# Side-chain preferences of a minibinder against Methanobrevibacter MoaB

The starting design is a 74-residue minibinder that lays two helices against a strand and its flanking helices in the target, the molybdenum cofactor biosynthesis protein MoaB from Methanobrevibacter.

Target sequence: MKSETTEKHKKLSSTDITCGVITLSDSITTNEDDLSGQYLADETSKRYTLKSKIIIPDDREALIKTIKEMVDEDIDVILTTGGTGLDSRDITVETVEELFDKKIEGFGEIFRHQSFLEIGSGALISRATAGVYKKTVIFSMPGSPNAVKTASNIIIDEFPHLVFHAKK

Starting design: MTEKELKEAIDKFERKAIFRLQSFGTDYGQAIKILKSGDSSEEAIKKLIQNLIEMIENTIKFIKVIIDFIEAIS

Predicted structure:
């Protein structure tokens, strides 16, 4: 029973889904120091094709340009980590939501629900968002290792289904 | 060529070059991970070859980025 369901998911997930990972941080400049970005890279490469893993500063223009380059390379799913707090340098949520043609409201809702179960009212500031920009699905999440683990558990199996609908 | 046109060409070159170099590094990192794992299964070898092919593709695209920049400032 369990193996048959797993085989169906493997067949759906094994075809042609390409991913990009963007870490936004003013302080992290190397992959060695990027625990959260590396976690996302490792998890996506288990099931999908990781095309690009890029570290950029917490900067609106850098984020927009990097997303557009990944879209031009026909990357199906972009995962961003970092830049989602309440500081003036935290521009990720506002920037990506400005780009979205359609917002995936359920991701932020499920992410905050799971975050509340894990950390209680600290989840009040757990800002996460997702949407479709052109034909690419984008997930943006906080930069902590726990946040990317939580987000990955929610979304990793859903890429084929979401990408199928985003491309229609 | 104007100062504005030169600035735009430099900015475009920097953006595209950095993207190609980091994408090449992604492919290289994945290939090295496989090589260091000691996994010689057919599946691992196919993934290694795919990463090597992608490194070639990124090299070709990086060369095009350079050519486009030379063309823009000529």
């Amino acid at each position: 029973m369990k193996s048959e369901t797993t085989e169906k998911h493997k067949k759906l997930s094994s075809t042609d889904i390409t991913c990009g990972v963007i870490t936004l941080s003013d302080s992290i400049t190397t992959n060695e120091d990027d625990l959260s970005g590396q976690y996302l890279a490792d998890e996506t490469s288990k099931r999908y094709t990781l095309k690009s893993k890029i570290i950029i500063p917490d900067d609106r223009e850098a984020l927009i340009k990097t997303i557009k380059e990944m879209v031009d390379e026909d990357i199906d799913v972009i995962l961003t980590t970092g830049g989602t707090g309440l500081d003036s340098r935290d521009i990720t949520v506002e920037t990506v939501e400005e780009l979205f043609d359609k917002k995936i409201e359920g991701f932020g809702e499920i992410f905050r629900h799971q975050s509340f179960l894990e950390i209680g009212s600290g989840a009040l500031i757990s800002r996460a968002t997702a949407g479709v920009y052109k034909k690419t699905v984008i997930f943006s999440m906080p930069g902590s290792p726990n946040a990317v683990k939580t987000a990955s558990n929610i979304i990793i199996d859903e890429f084929p289904h979401l990408v199928f609908h985003a491309k229609k | 060529m104007t100062e504005k046109e030169l600035k735009e060409a430099i900015d475009k070159f920097e953006r595209k070059a950095i993207f190609r170099l980091q994408s090449f590094g992604t492919d290289y990192g994945q290939a090295i991970k496989i090589l260091k794992s000691g996994d010689s299964s057919e599946e691992a070898i196919k993934k290694l070859i795919q990463n090597l092919i992608e490194m070639i593709e990124n090299t070709i695209k990086f060369i095009k980025v350079i050519i486009d920049f030379i063309e823009a400032i000529s």

On the binder's first helix, Phe19 rests against target Ile54 and Met70, while Gln22, Ser23 and Thr26 hydrogen-bond along the target strand from Ser52 to Ile55. Basic side chains from both binder helices form salt bridges with target Asp42, Glu69 and Glu73.

All structures and binding changes come from a model's predictions of each interface, and none is measured. Each variant mutates the reference, the best binder so far, and is compared with it.

## 1. S23W

Binder Ser23, which hydrogen-bonds to target Ser52, becomes tryptophan. Computed binding goes down, and the binder cannot be placed reliably. The indole is probably too large to fit so near the strand.

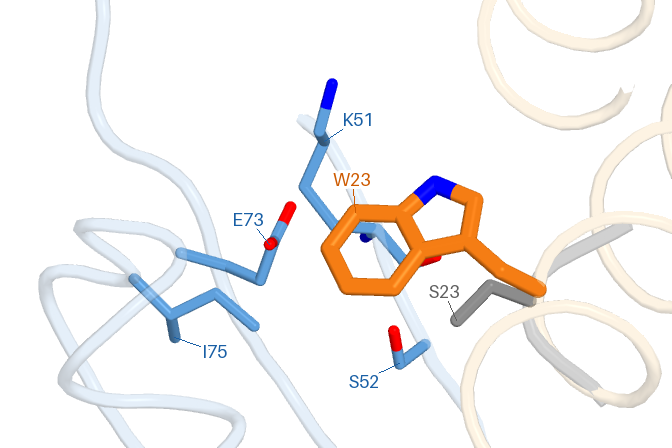
S23W overlaid on the reference pose near target Ser52 and Glu73, with the old side chain gray, the new one orange and target residues blue. Here and below, any dashes link polar atoms that lie close in one sampled model; the description keeps to bonds found in a majority of the models.

## 2. E54W

On the binder's second helix, tryptophan replaces Glu54, the salt-bridge partner of target Lys51. The calculation strongly favors this variant, which becomes the reference. Trp54 lies against target Thr18, Thr49 and Lys51, suggesting that covering their nonpolar atoms is worth more than an exposed ion pair.

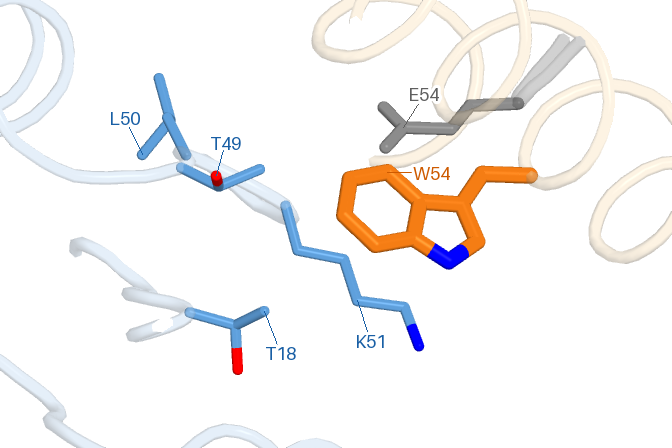
E54W beside target Thr18, Thr49 and Lys51.

## 3. Q22M/T26M/N51M

Methionine replaces binder Gln22 and Thr26, which hydrogen-bond to the target backbone at Ile55 and Lys53, and Asn51, which grazes target Leu50. Computed binding drops sharply, leaving no dependable pose. Loss of the polar groups facing the strand is a plausible cause, though the mutations are not separated.

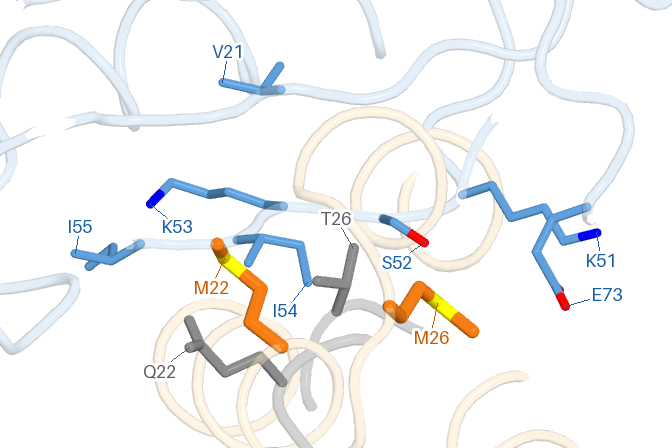
Q22M and T26M overlaid on the reference pose along target Lys51 to Ile55.

## 4. T26E

Binder Thr26, which nestles against target Leu50, Lys51 and Ser52 while bonding to the strand backbone, becomes glutamate. The variant is strongly disfavored by the calculation, and its placement is uncertain. A longer, charged side chain probably cannot fit this close contact.

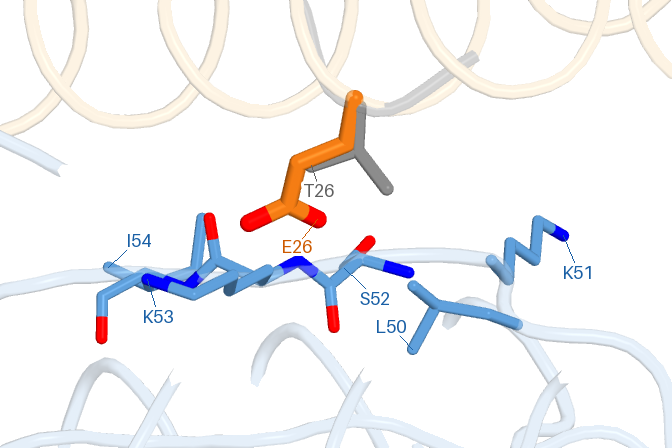
T26E overlaid on the reference pose beside target Leu50 to Ile54.

## 5. R15F

Phenylalanine replaces binder Arg15, which lies against the likewise positive target Lys65. Computed binding goes up markedly, and the mutation is carried forward. Phe15 contacts target Lys65 and Thr66, so it likely both relieves repulsion and adds nonpolar packing. Binder Lys33 also gains a hydrogen bond to target Ser45.

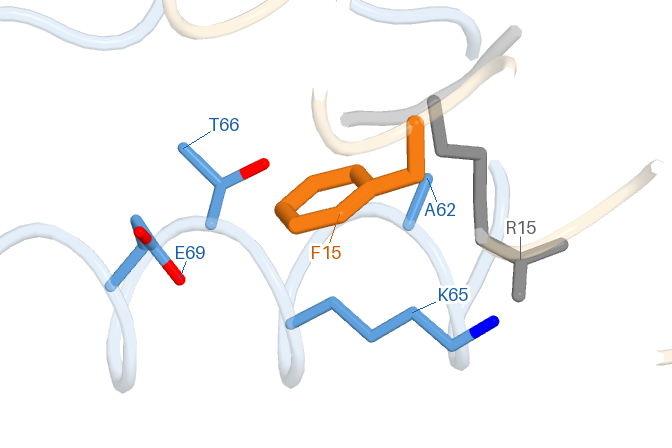
R15F beside target Lys65 and Thr66.

## 6. F15H/S23A/S40K

The mutations alter binder Phe15, resting on target Lys65 and Thr66; Ser23, bonded to target Ser52; and Ser40, a loop residue without a steady partner. The calculation disfavors the combination. His15 keeps both contacts, but Ala23 loses the hydrogen bond. That loss or the more polar ring could be responsible.

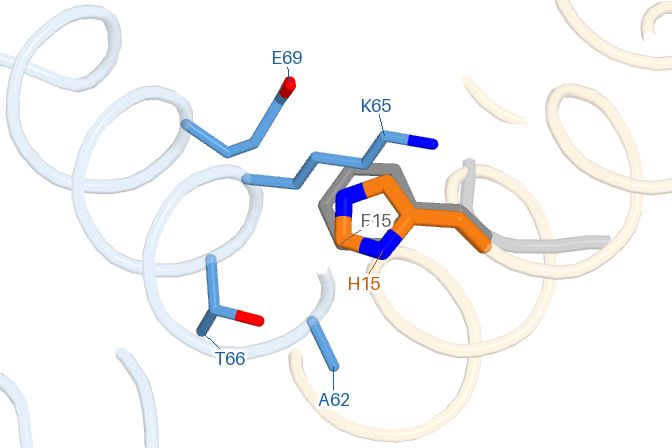
F15H beside target Lys65 and Thr66.

## 7. Q30E

Binder Gln30, which leans on target Leu50, becomes glutamate. Computed binding is essentially unchanged, and the reference stands. Glu30 makes the same contact, presumably through the methylene groups that both side chains share.

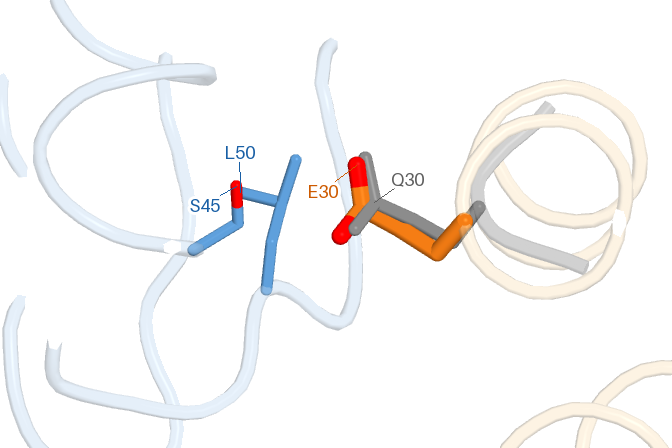
Q30E beside target Ser45 and Leu50.

## 8. F19A

Alanine replaces binder Phe19, which sits among target Ile54, Thr66, Glu69 and Met70. Computed binding falls steeply, and no reliable pose emerges. A methyl group probably leaves this partly hydrophobic site between strand and helix unfilled.

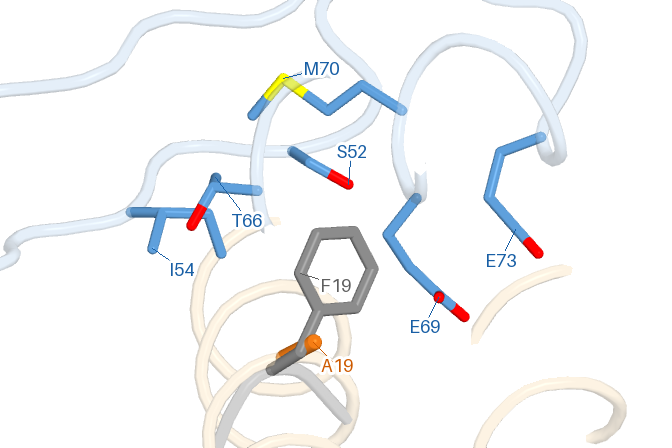
F19A overlaid on the reference pose among target Ile54, Thr66, Glu69 and Met70.

## 9. T26D

Aspartate replaces binder Thr26, which contacts target Leu50 through Lys53. The calculation heavily disfavors it and yields no trustworthy placement. Because aspartate is short, length alone seems not to explain the glutamate result; burying a charge and losing threonine's hydroxyl and methyl groups may matter in both.

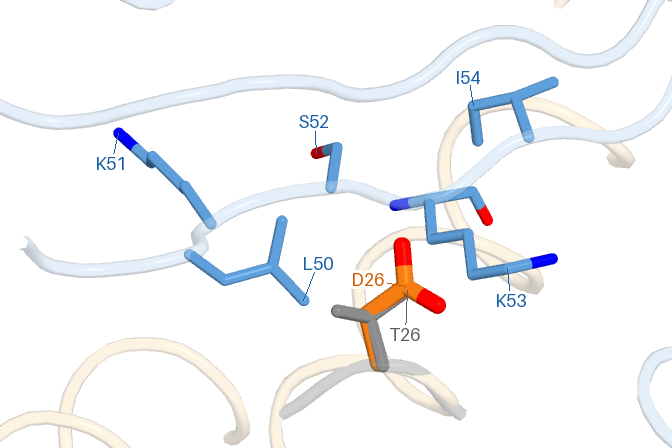
T26D overlaid on the reference pose beside target Leu50 to Ile54.

## 10. Q22A/K33L/K47R

This variant changes binder Gln22, held against target Ile54 and Ile55; Lys33, paired with target Asp42 and Ser45; and Lys47, which brushes target Ser45 and Tyr48. Computed binding goes far down, with the pose unresolved. Removing a backbone hydrogen bond and a salt bridge may explain this, but no single mutation can be blamed.

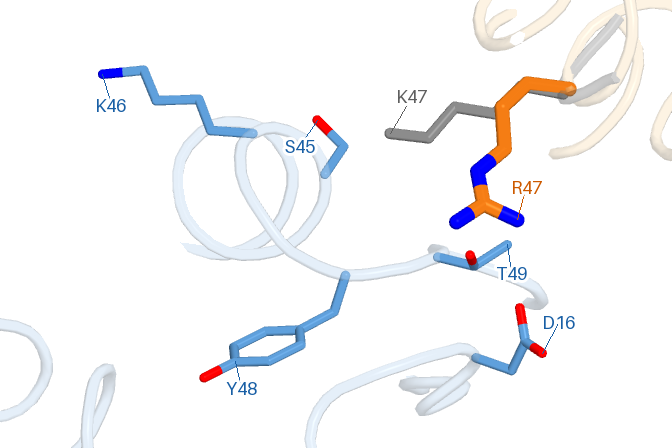
K47R overlaid on the reference pose near target Ser45 and Tyr48.

## 11. S23T

Threonine replaces binder Ser23, the hydrogen-bond partner of target Ser52. The calculation shows no clear preference, so serine stays. Thr23 keeps the bond and adds some packing on the same residue, suggesting that either small hydroxyl side chain serves.

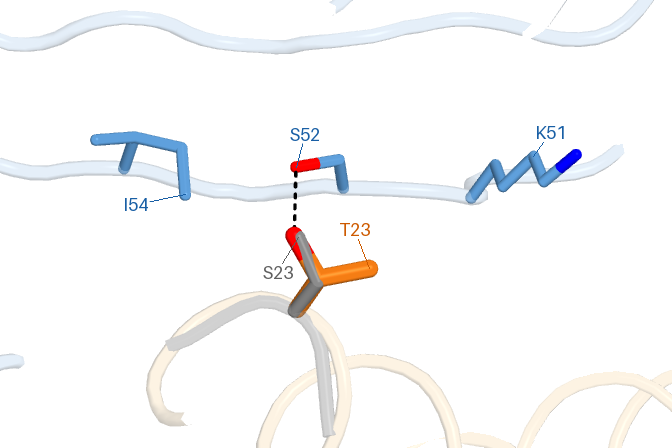
S23T beside target Lys51, Ser52 and Ile54.

## 12. F19M

Binder Phe19, in contact with target Ile54, Thr66, Glu69 and Met70, becomes methionine. A large fall in computed binding follows. Met19 keeps the other contacts but misses target Met70, and binder Phe15 and Thr26 also lose some packing. Hydrophobicity alone appears insufficient without the ring's breadth and rigidity.

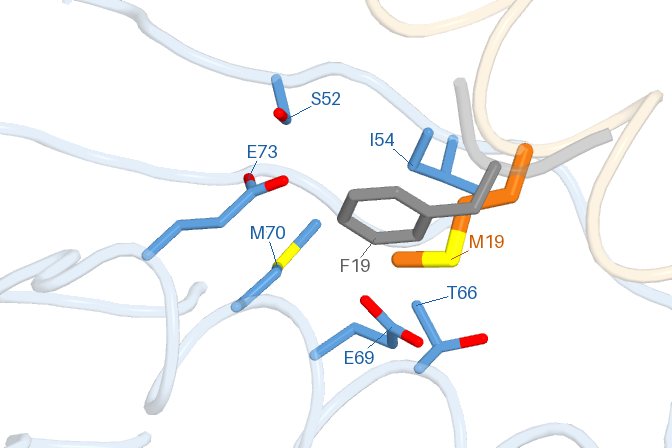
F19M among target Ile54, Thr66, Glu69 and Met70.

## 13. F15E/F19Y/K33T

The mutations affect binder Phe15, on target Lys65 and Thr66; Phe19, beside target Ile54 and Met70; and Lys33, bridged to target Asp42. The set is strongly disfavored by the calculation. The binder shifts, with Tyr19 meeting target Leu35 and Pro145, while Glu15 and Thr33 find no steady partners. The original site may not accommodate tyrosine's hydroxyl, although any of the mutations could drive the move.

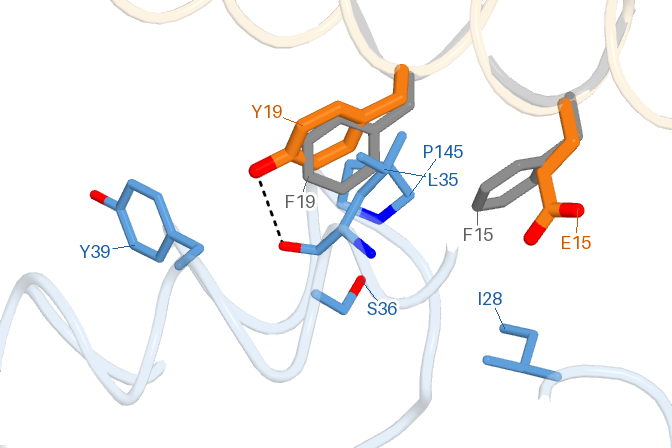
F19Y and F15E, with the old binder overlaid on the new pose, near target Leu35 and Pro145.

## 14. F15D

Aspartate replaces binder Phe15, whose ring covers target Lys65 and Thr66. Computed binding decreases. Asp15 forms a salt bridge with target Lys65, but this apparently does not make up for the lost packing.

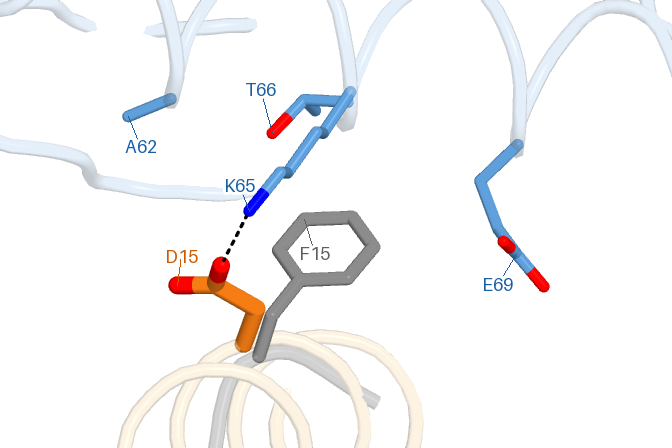
F15D beside target Lys65 and Thr66.

## 15. R20H/D27S/W54L

This variant alters binder Arg20, bridged to target Glu69 and Glu73; Asp27, which skims target Leu50 and Lys51; and Trp54, spread over target Thr18, Thr49 and Lys51. Computed binding holds about level, and the reference is retained. His20 rests on target Glu73, Ser27 remains peripheral, and Leu54 reaches only target Lys51. New hydrogen bonds from binder Gln30 and Gln50 to target Ser45 and Thr49 may offset the losses.

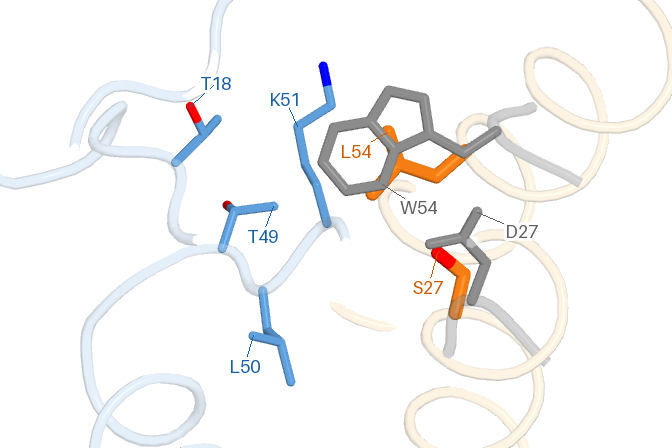
W54L and D27S near target Thr18, Thr49, Leu50 and Lys51.

## 16. T26Y

Tyrosine replaces binder Thr26 in its seat against target Leu50 through Lys53. Computed binding goes down substantially. Tyr26 touches target Leu50 and Lys53 without the backbone hydrogen bond, the pose shifts, and binder Ser23 loses its bond to target Ser52. The bulky ring likely pushes the helix out of register.

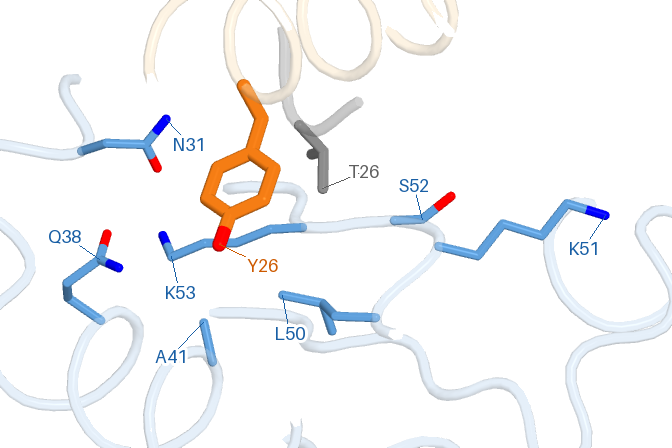
T26Y beside target Leu50 to Lys53.

## 17. K12E/D27S/Q30E

The mutations change binder Lys12, which has no steady contact; Asp27, at the edge of target Leu50 and Lys51; and Gln30, against target Leu50. The calculation favors the combination, making it the reference. Glu12 and Ser27 lightly touch target Lys65 and Lys51, respectively, while Glu30 keeps its packing and hydrogen-bonds to target Ser45. Q30E alone made little difference, so the charge reversal near target Lys65 may contribute, but no variant isolates it.

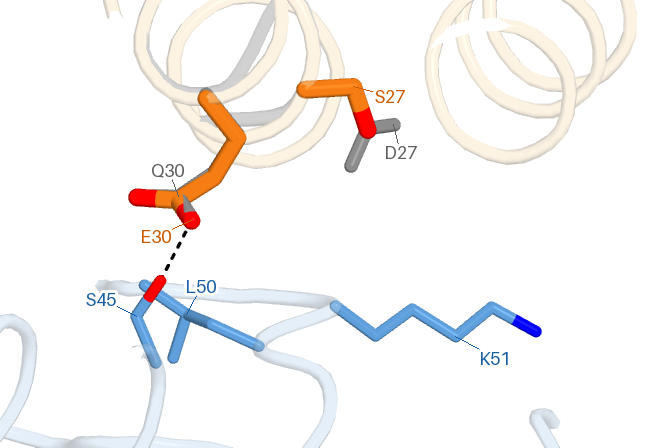
Q30E and D27S near target Ser45, Leu50 and Lys51.

## 18. Q22I/N51V/W54D

This variant replaces binder Gln22, bonded to the backbone of target Ile55; Asn51, just reaching target Leu50; and Trp54, lying on target Thr18, Thr49 and Lys51. Computed binding declines sharply, and the model settles on no convincing pose. Isoleucine cannot make the side-chain hydrogen bond and aspartate lacks the indole's surface, so both may contribute.

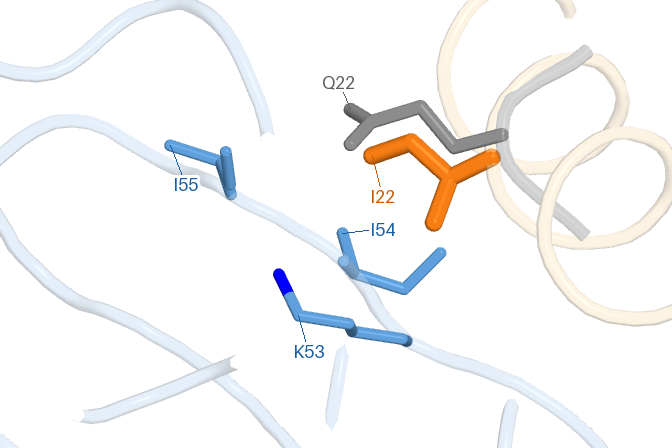
Q22I overlaid on the reference pose beside target Lys53, Ile54 and Ile55.

## What the target wants from a binder

The best design is variant 17, which carries K12E/R15F/D27S/Q30E/E54W relative to the start. Its interface is confidently predicted, and its computed binding is far above that of the starting design.

Final design: MTEKELKEAIDEFEFKAIFRLQSFGTSYGEAIKILKSGDSSEEAIKKLIQNLIWMIENTIKFIKVIIDFIEAIS

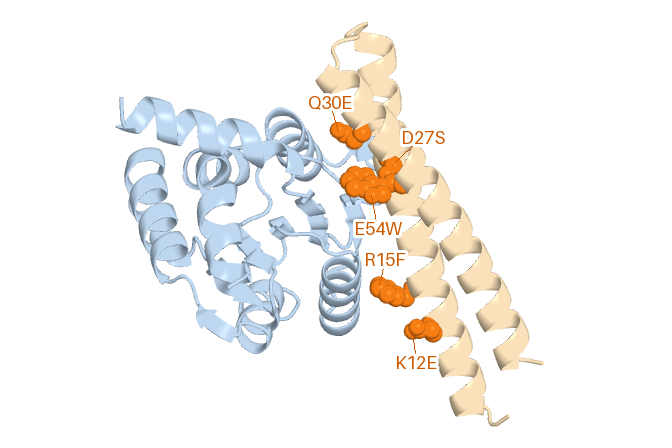
The final complex, with the target pale blue, the binder pale orange and side chains that differ from the start as orange spheres.

The predictions favor phenylalanine at binder position 19, against target Ile54 and Met70, followed by neutral polar side chains along the target strand. Position 26 prefers threonine, and position 23 takes serine or threonine. Binder Gln22 also bonds to the strand backbone, though it is varied only in combinations.

Around this core, the calculation favors nonpolar packing over salt bridges to target Lys65 and Lys51, supplied by binder Phe15 and Trp54; leucine at 54 is tolerated in one combination. Binder Lys16, Arg20, Lys33 and Lys61 complement target Asp42, Glu69 and Glu73, but their individual worth is untested. The predictions argue against bulky rings at binder positions 23 and 26, acids at 26, charged residues at 15, and smaller or more flexible side chains at 19.